Client: A tryptophan sits among the charged side chains of a helix on my target, RNA polymerase subunit sigma-70. How does my 78-residue minibinder meet that site?

The target is: MTETTPYDADRARFSRQALARLVLCDQAADVADGAAGLVATENDPDTGPGGRVSQAFQLIELVERALASAVIYERERGSSWAEIAQYLGISPAEAEERFAANLDSWNTAFDVPYRLDKTGRKRIPQLPTAAYDPAWACDRLDTWARNRLILVNDVRPVSSGLVMAMAEKEVPPVTP

The starting binder is: MISLLDQEYYKKKYPKAFDEFFSNLKGIDLNNLDVLEDFFYKAEKNKFDNLDEYDEDDEEIKEFFLDLREDFRELRKQ

Modelled complex:
């Protein structure tokens, strides 16, 4: 049965691989912003006791979310558990077990992109924001990258490299 | 104060979402569309990307963001 929401047409232009990559982009931007927040000291007097520890601790959680998003992306683009696990220093079986819940949630969100509310009338999206509204995510993240990356030659540094569902399989050569 | 967003519309239609998110607009340039969109994109993401369950208040807030995205799309056409 075809899913119908205001965003189905926009999302359908993206491959699942592109959506997973975009979620990783979003999580990586959160990590960068969180780390940048620890560099500036001008607002330290306004933080409460232990506040710098609290923010650094939250950064650990952000990095763990980015790692999970990277694993999901690698699976979507065809990487084996062995190819993933070698970078984690664990066995393929351990890697699969560690990220099973993340992948189950991701796959479920595509099989059942909405659940109904208590009234049975409203649809509640199950995809992460960057995958639910990828056009909006691309706009925000392209702007984020342009503002923070030095010597960026690409006006769309996030969105230009995504593998679109309706794009030609063969990308024309850009340069030799 | 001049604003690209019709705050009275959102206050009337989505009072809980308005109280939660428009109260945090202090220091935000309300005439800069890129800044406004970035603020609300991050607000929605922070609210919902790790939420295990929705309740009735969360449903109103999700509708608020859907309506707000349409406003941003219309503003971009100008």
């Amino acid at each position: 049965m075809t899913e119908t929401t205001p965003y189905d047409a926009d999302r359908a232009r993206f491959s699942r691989q592109a959506l997973a990559r975009l979620v990783l982009c979003d999580q990586a931007a959160d990590v960068a912003d969180g780390a940048a927040g620890l560099v500036a000291t001008e607002n330290d007097p306004d933080t409460g006791p232990g506040g710098r520890v609290s923010q650094a601790f939250q950064l650990i959680e952000l990095v763990e979310r980015a790692l999970a998003s990277a694993v999901i992306y690698e699976r979507e683009r065809g990487s084996s558990w062995a190819e993933i696990a070698q970078y984690l220093g664990i066995s393929p079986a351990e890697a699969e077990e560690r990220f099973a819940a993340n992948l189950d949630s991701w796959n479920t969100a595509f099989d059942v992109p909405y659940r109904l509310d208590k009234t049975g009338r409203k649809r509640i999206p199950q995809l992460p924001t960057a995958a639910y509204d990828p056009a909006w995510a691309c706009d925000r993240l392209d702007t984020w990258a342009r503002n923070r990356l030095i010597l960026v030659n690409d006006v769309r540094p996030v969105s230009s490299g995504l593998v679109m569902a309706m794009a030609e399989k063969e990308v024309p050569p850009v340069t030799p | 104060m001049i604003s690209l967003l019709d705050q009275e519309y959102y206050k009337k239609k989505y009072p809980k979402a308005f109280d939660e998110f428009f109260s945090n607009l202090k220091g935000i340039d309300l005439n800069n569309l890129d800044v406004l969109e970035d603020f609300f994109y991050k607000a929605e993401k922070n609210k919902f990307d790790n939420l295990d369950e929705y309740d009735e208040d969360d449903e109103e807030i999700k509708e608020f963001f859907l309506d707000l995205r349409e406003d941003f799309r219309e503003l971009r056409k100008q």

Consultant: Mainly through its third and fourth helices. Binder Tyr41, Arg69 and Phe72 lie against that tryptophan, Trp136, with salt bridges nearby. All structures and outcomes here are computed, not measured. Each round starts from the best design so far, which we call the reference.

Client: Round one is K62Y, in helix 4, where binder Lys62 rests against target Pro125. Would you expect it to help engagement?

Consultant: Yes, it should help, and it becomes the reference. Tyr62 keeps that contact, adds target Ile124 and hydrogen-bonds to target Tyr132. A ring tipped with a hydroxyl probably suits this partly nonpolar patch. Binder Phe48 also comes to rest on Ile124.

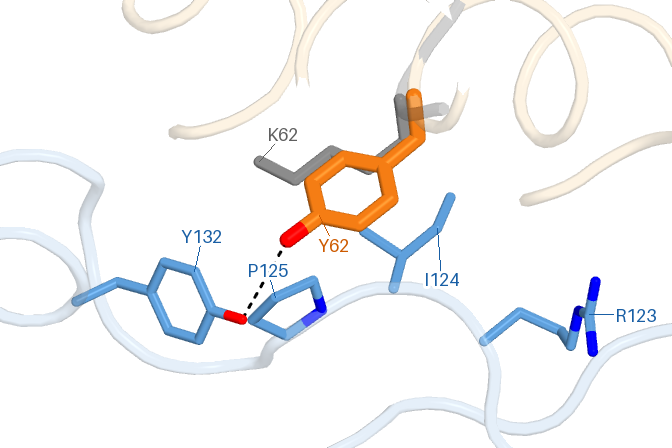
K62Y beside target Ile124, Pro125 and Tyr132, with the old side chain gray, the new one orange and target residues blue. Each close-up shows one of several predicted models, with close polar atoms joined by dashes; the text follows the consensus of the predictions, so the two can differ.

Client: Round two is D38S/K45R, in helix 3. Binder Asp38 grazes target Arg140, while Lys45 touches target Thr129 and forms salt bridges to Asp26 and Asp30. Is binding better or worse afterward?

Consultant: It is predicted to be worse, so the reference stays. No reliable bound arrangement emerges. Arginine keeps the charge and may fit differently, but either change could be responsible.

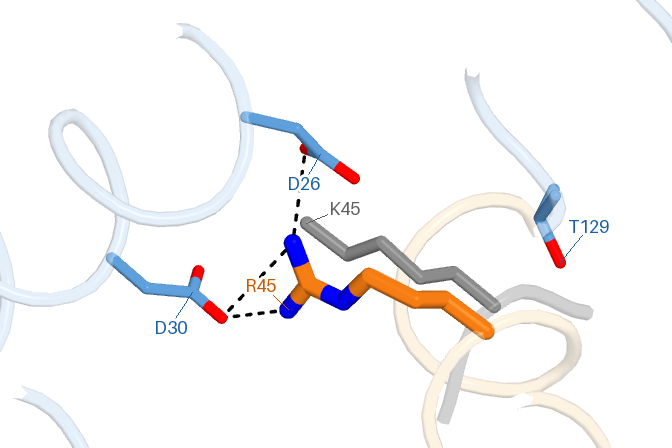
K45R beside target Asp26, Asp30 and Thr129.

Client: Round three is E56P/L66F, in helix 4. Binder Glu56 has no lasting target contact, and Leu66 leans on target Tyr7. Where does this land relative to the reference?

Consultant: Below it in the predictions. Phe66 still meets Tyr7 and Pro56 makes no stable contact, but binder Phe48 and Tyr54 lose target Ile124 and Asp117, respectively. Proline may constrain the nearby backbone, though this pair cannot establish that.

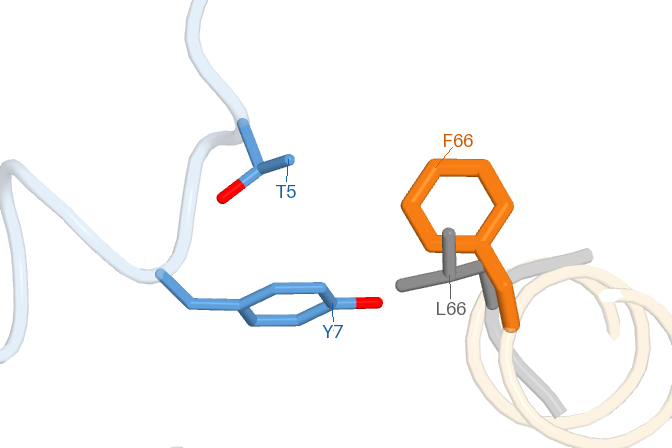
L66F beside target Thr5 and Tyr7.

Client: Round four is Y41F/N50I. Binder Tyr41, in helix 3, hydrogen-bonds to target Asp26 and nestles against Thr129, Trp136, Ala137 and Arg140. Binder Asn50, in a loop, brushes target Arg65. Should the pair help?

Consultant: No, it should greatly hinder engagement. The binder has no dependable placement. Phenylalanine lacks the hydroxyl that bonds to Asp26, a plausible cause, although the loop change may contribute.

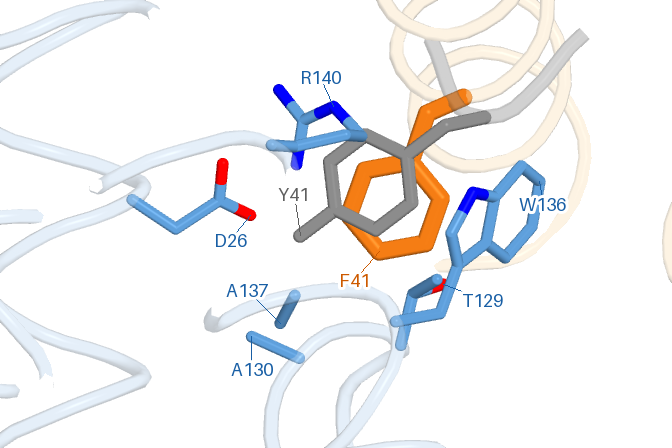
Y41F among target Asp26, Thr129, Trp136 and Arg140.

Client: Round five is F48L/E70A. Binder Phe48, in helix 3, contacts target Ile124, and Glu70, in helix 4, hydrogen-bonds to target Tyr7. How does binding compare with the reference?

Consultant: It is computed to be worse, and the bound geometry is uncertain. Leucine offers less packing surface and alanine cannot make that hydrogen bond, so either loss might matter.

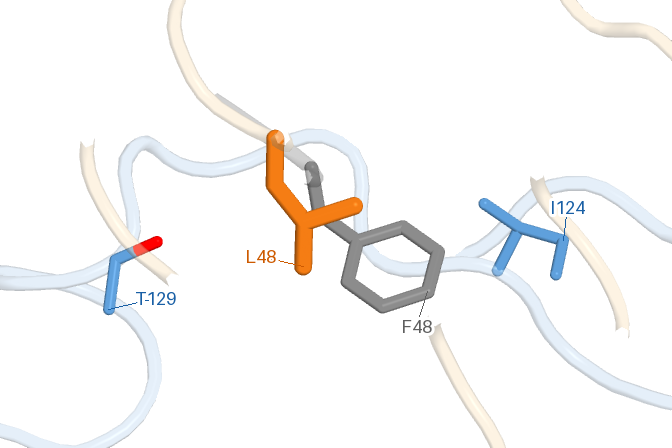
F48L beside target Ile124 and Thr129.

Client: Round six is E44R. Binder Glu44, in helix 3, only skims target Thr129 and Trp136. Where does this variant land?

Consultant: Far above the reference, by prediction, and it is carried forward. Arg44 hydrogen-bonds to target Thr129 and lies against both it and Tyr132. Binder Asp49 and Tyr62 also gain packing on those residues, respectively. The longer side chain apparently reaches a surface that glutamate leaves mostly unused.

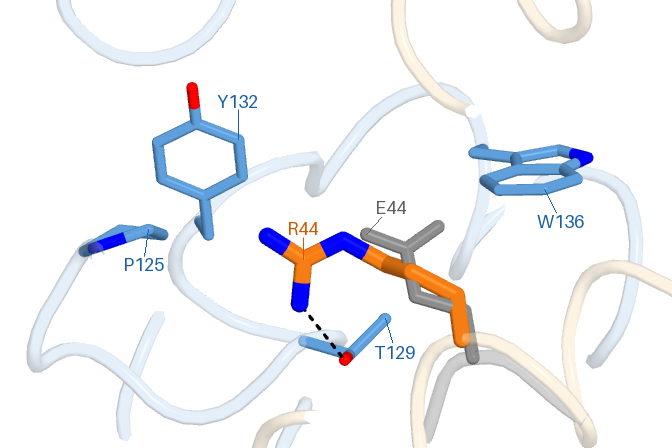
E44R beside target Thr129, Tyr132 and Trp136.

Client: Round seven is D52S/R69D. Binder loop residue Asp52 has a backbone hydrogen bond to target Arg115. Binder Arg69, in helix 4, touches target Tyr7 and Trp136 and pairs with Asp133. Would you expect this to help?

Consultant: No, it should hinder engagement severely. Ser52 has no lasting contact, and Asp69 puts negative charge beside target Asp133. Binder Arg44 also loses its bond to target Thr129. Turning a salt bridge into repulsion probably hurts, though the changes are not separated.

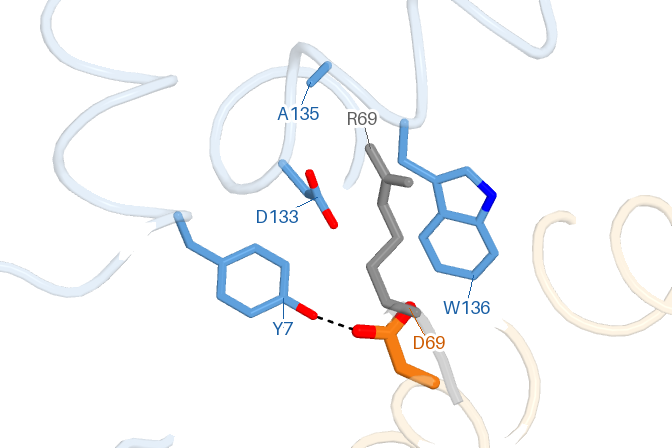
R69D beside target Tyr7, Asp133 and Trp136.

Client: Round eight is L66F alone, replacing the binder leucine against target Tyr7. Is this a better or worse binder?

Consultant: It is predicted to bind about the same, so leucine stays. Phe66 keeps the Tyr7 contact, while binder Asp52 loses its bond to target Arg115. This points toward E56P as the trouble in round three, although the reference now differs.

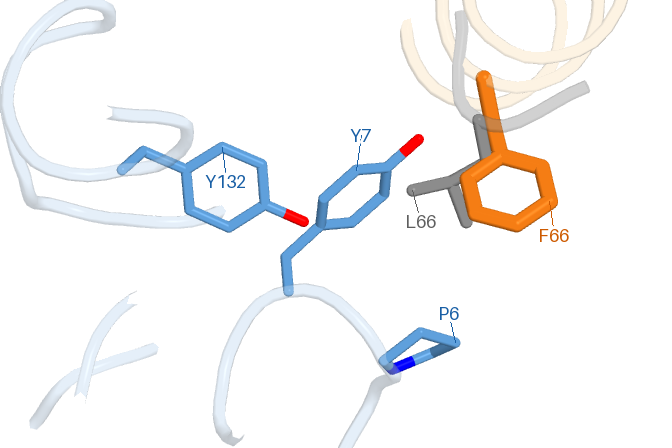
L66F beside target Pro6, Tyr7 and Tyr132.

Client: Round nine is Y41I, replacing the binder tyrosine that bonds to target Asp26 and lies against Trp136 and its neighbors. Where does it fall?

Consultant: Far below the reference in the predictions, with no trustworthy bound structure. Isoleucine is hydrophobic, but presumably cannot stand in for a flat ring carrying a hydroxyl.

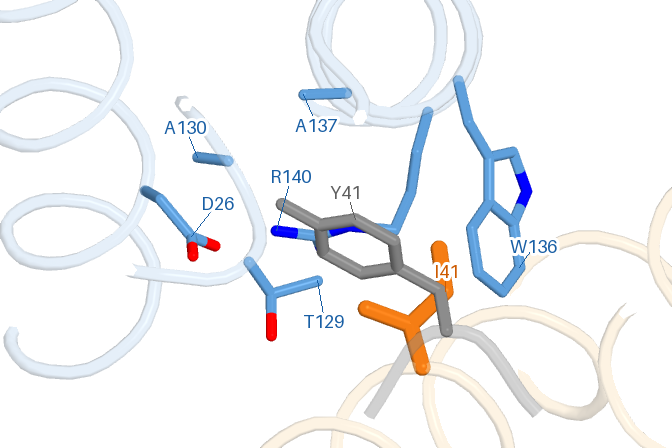
Y41I among target Asp26, Thr129, Trp136 and Arg140.

Client: Round ten is E53D/E59Y. Binder Glu53, in the loop, grazes target Arg115, and Glu59, in helix 4, grazes target Arg121 and Arg123. Should this aid engagement?

Consultant: Yes, it should, and both changes join the reference. Asp53 has no stable contact. Tyr59 hydrogen-bonds to the backbone of target Leu116 and spreads across Leu116, Asp117, Lys122, Arg123 and Ile124. That coverage plausibly outweighs some packing lost elsewhere, but neither change is tested alone.

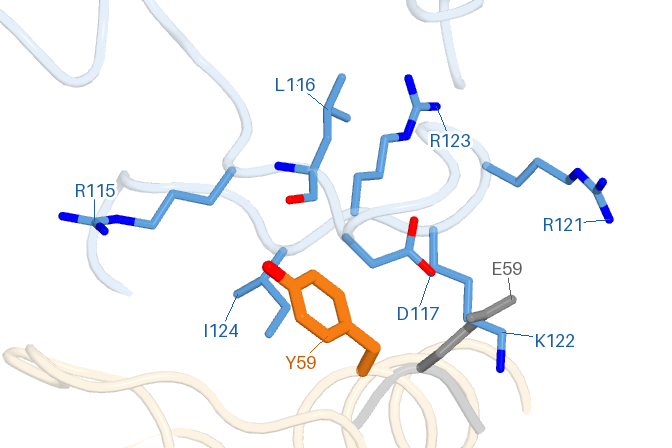
E59Y beside target Leu116, Asp117, Lys122, Arg123 and Ile124.

Client: Round eleven is N50H, where the binder's loop asparagine hardly reaches target Arg65. Is binding stronger or weaker?

Consultant: It is expected to be about the same, so the change is not kept. His50 rests on Arg65 and hydrogen-bonds to it. The contacts do not explain why this brings no gain.

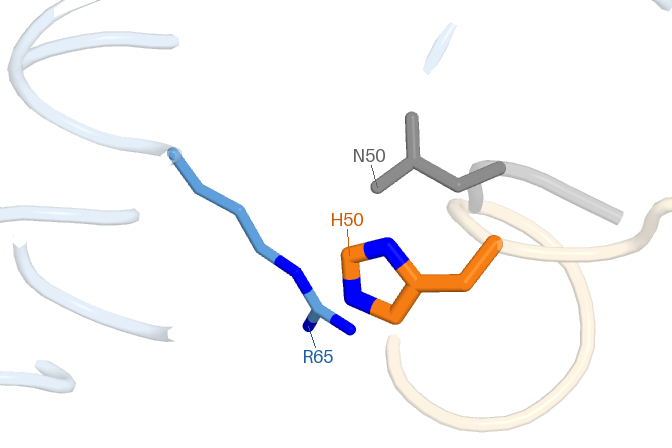
N50H beside target Arg65.

Client: Round twelve is D52W. Binder Asp52 now only brushes target Arg115. Where does this one land?

Consultant: On par, by prediction, and the reference holds. Trp52 also just brushes Arg115, so its large ring seems to find little to cover.

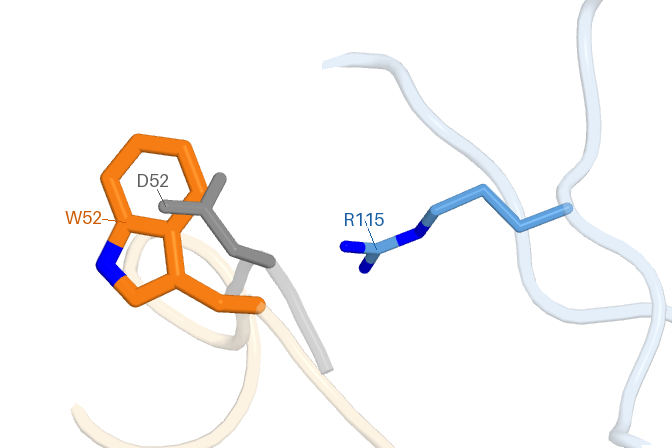
D52W beside target Arg115.

Client: Round thirteen is Y59L/R69Y. Binder Tyr59 covers the target patch around Leu116 and Lys122, while Arg69 pairs with target Asp133 and touches Tyr7 and Trp136. Would you expect a benefit?

Consultant: No, engagement should suffer greatly. Leu59 retains only target Asp117 and Ile124. Tyr69 rests on target Trp136 and bonds to its backbone, but the Asp133 salt bridge is gone, as is binder Asp34's bridge to target Arg140. Both replacements of Arg69 accompany large setbacks, suggesting that its charge matters, though each has a companion change.

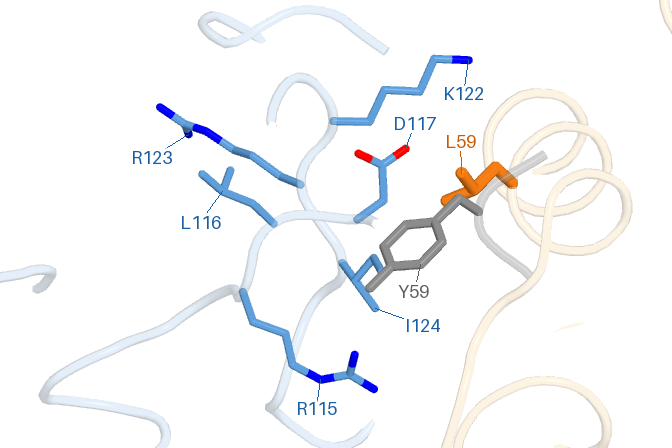
Y59L beside target Leu116, Asp117, Lys122 and Ile124.

Client: Round fourteen is K45N, at the binder lysine that bridges target Asp26 and Asp30. Does it bind better or worse than the reference?

Consultant: Worse, as modelled. Asn45 hydrogen-bonds to target Asp26 and touches Thr129, but both salt bridges vanish. This acidic pair probably prefers a positive partner, although round two suggests that charge alone may not suffice.

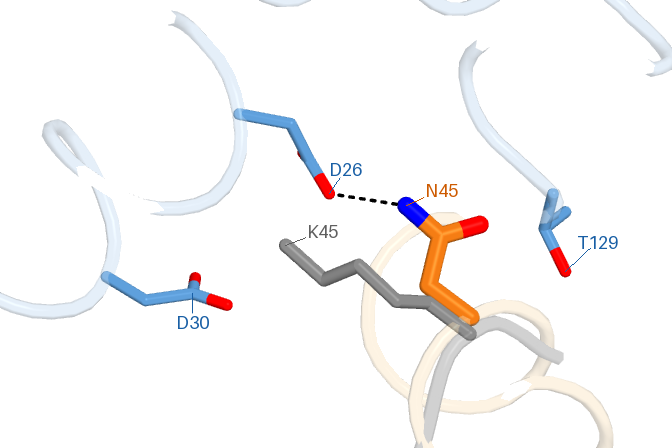
K45N beside target Asp26, Asp30 and Thr129.

Client: Round fifteen is Y41N, again at the binder tyrosine spanning target Asp26 and Trp136. Where does it stand against the reference?

Consultant: Far below it, by prediction, with no settled placement. Asparagine can form hydrogen bonds, but likely lacks the reach and surface to serve both parts of the site.

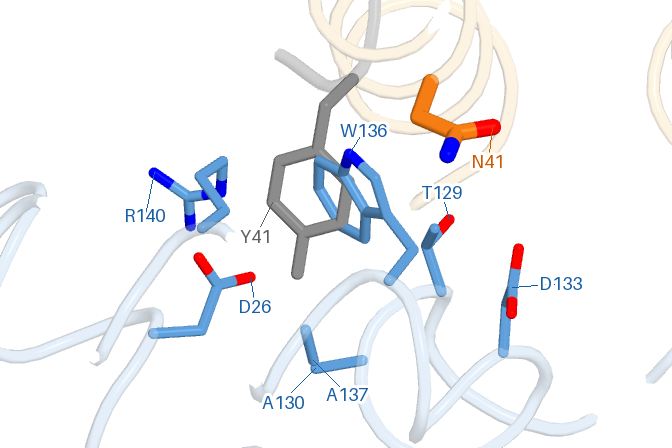
Y41N among target Asp26, Thr129, Trp136 and Arg140.

Client: Round sixteen is D55E/E63L. Binder Asp55, in the loop, has no persistent target contact, and Glu63, in helix 4, leans on target Lys122. Would this help?

Consultant: Yes, it should, and both changes are kept. Neither new side chain holds a steady contact. Instead, binder Tyr54 settles against target Leu116 and Asp117 and bonds to the Lys122 backbone, while binder Tyr59, Phe72 and Arg73 lose contacts. The benefit may be indirect, through a shift in the loop, and cannot be assigned to either change.

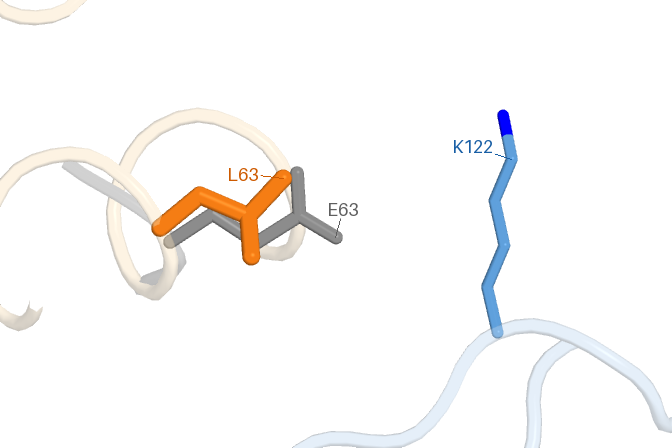
E63L beside target Lys122.

Client: Round seventeen is K45L/F72E. Binder Lys45 pairs with target Asp26 and Asp30, and Phe72, in helix 4, now just skims target Trp136. Is binding better or worse?

Consultant: It is predicted to be far worse, with no reliable complex to inspect. Leucine cannot form the lysine's salt bridges, which probably contributes, but the added glutamate may hurt too.

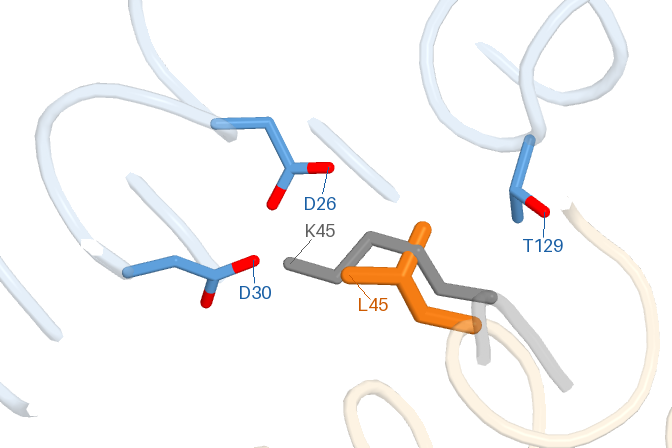
K45L beside target Asp26, Asp30 and Thr129.

Client: Which design is best overall?

Consultant: The one carrying E44R/E53D/D55E/E59Y/K62Y/E63L. It is predicted to bind far better than the start, and its interface is modelled with confidence.

Its sequence is: MISLLDQEYYKKKYPKAFDEFFSNLKGIDLNNLDVLEDFFYKARKNKFDNLDDYEEDDYEIYLFFLDLREDFRELRKQ

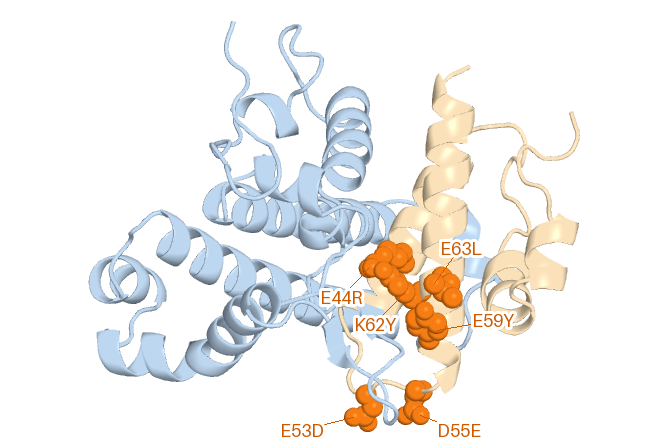
The whole final complex, with the target pale blue, the binder pale orange and side chains that differ from the start as orange spheres.

Client: What does this target want from a binder?

Consultant: In binder helix 3, the predictions favor tyrosine at 41, with its ring against target Trp136 and a hydrogen bond to Asp26. They also favor arginine at 44, reaching target Thr129 and Tyr132, and lysine at 45, facing target Asp26 and Asp30.

In helix 4, they favor tyrosine at 62, over target Ile124 and Pro125. Tyrosine at 59, near target Lys122 and Arg123, and arginine at 69, paired with target Asp133, also look valuable, though that evidence comes from paired changes.

They argue against replacing binder Tyr41, removing positive charge opposite the target's aspartates and, more tentatively, placing proline at 56. The larger rings tried at binder positions 50, 52 and 66 bring no predicted gain.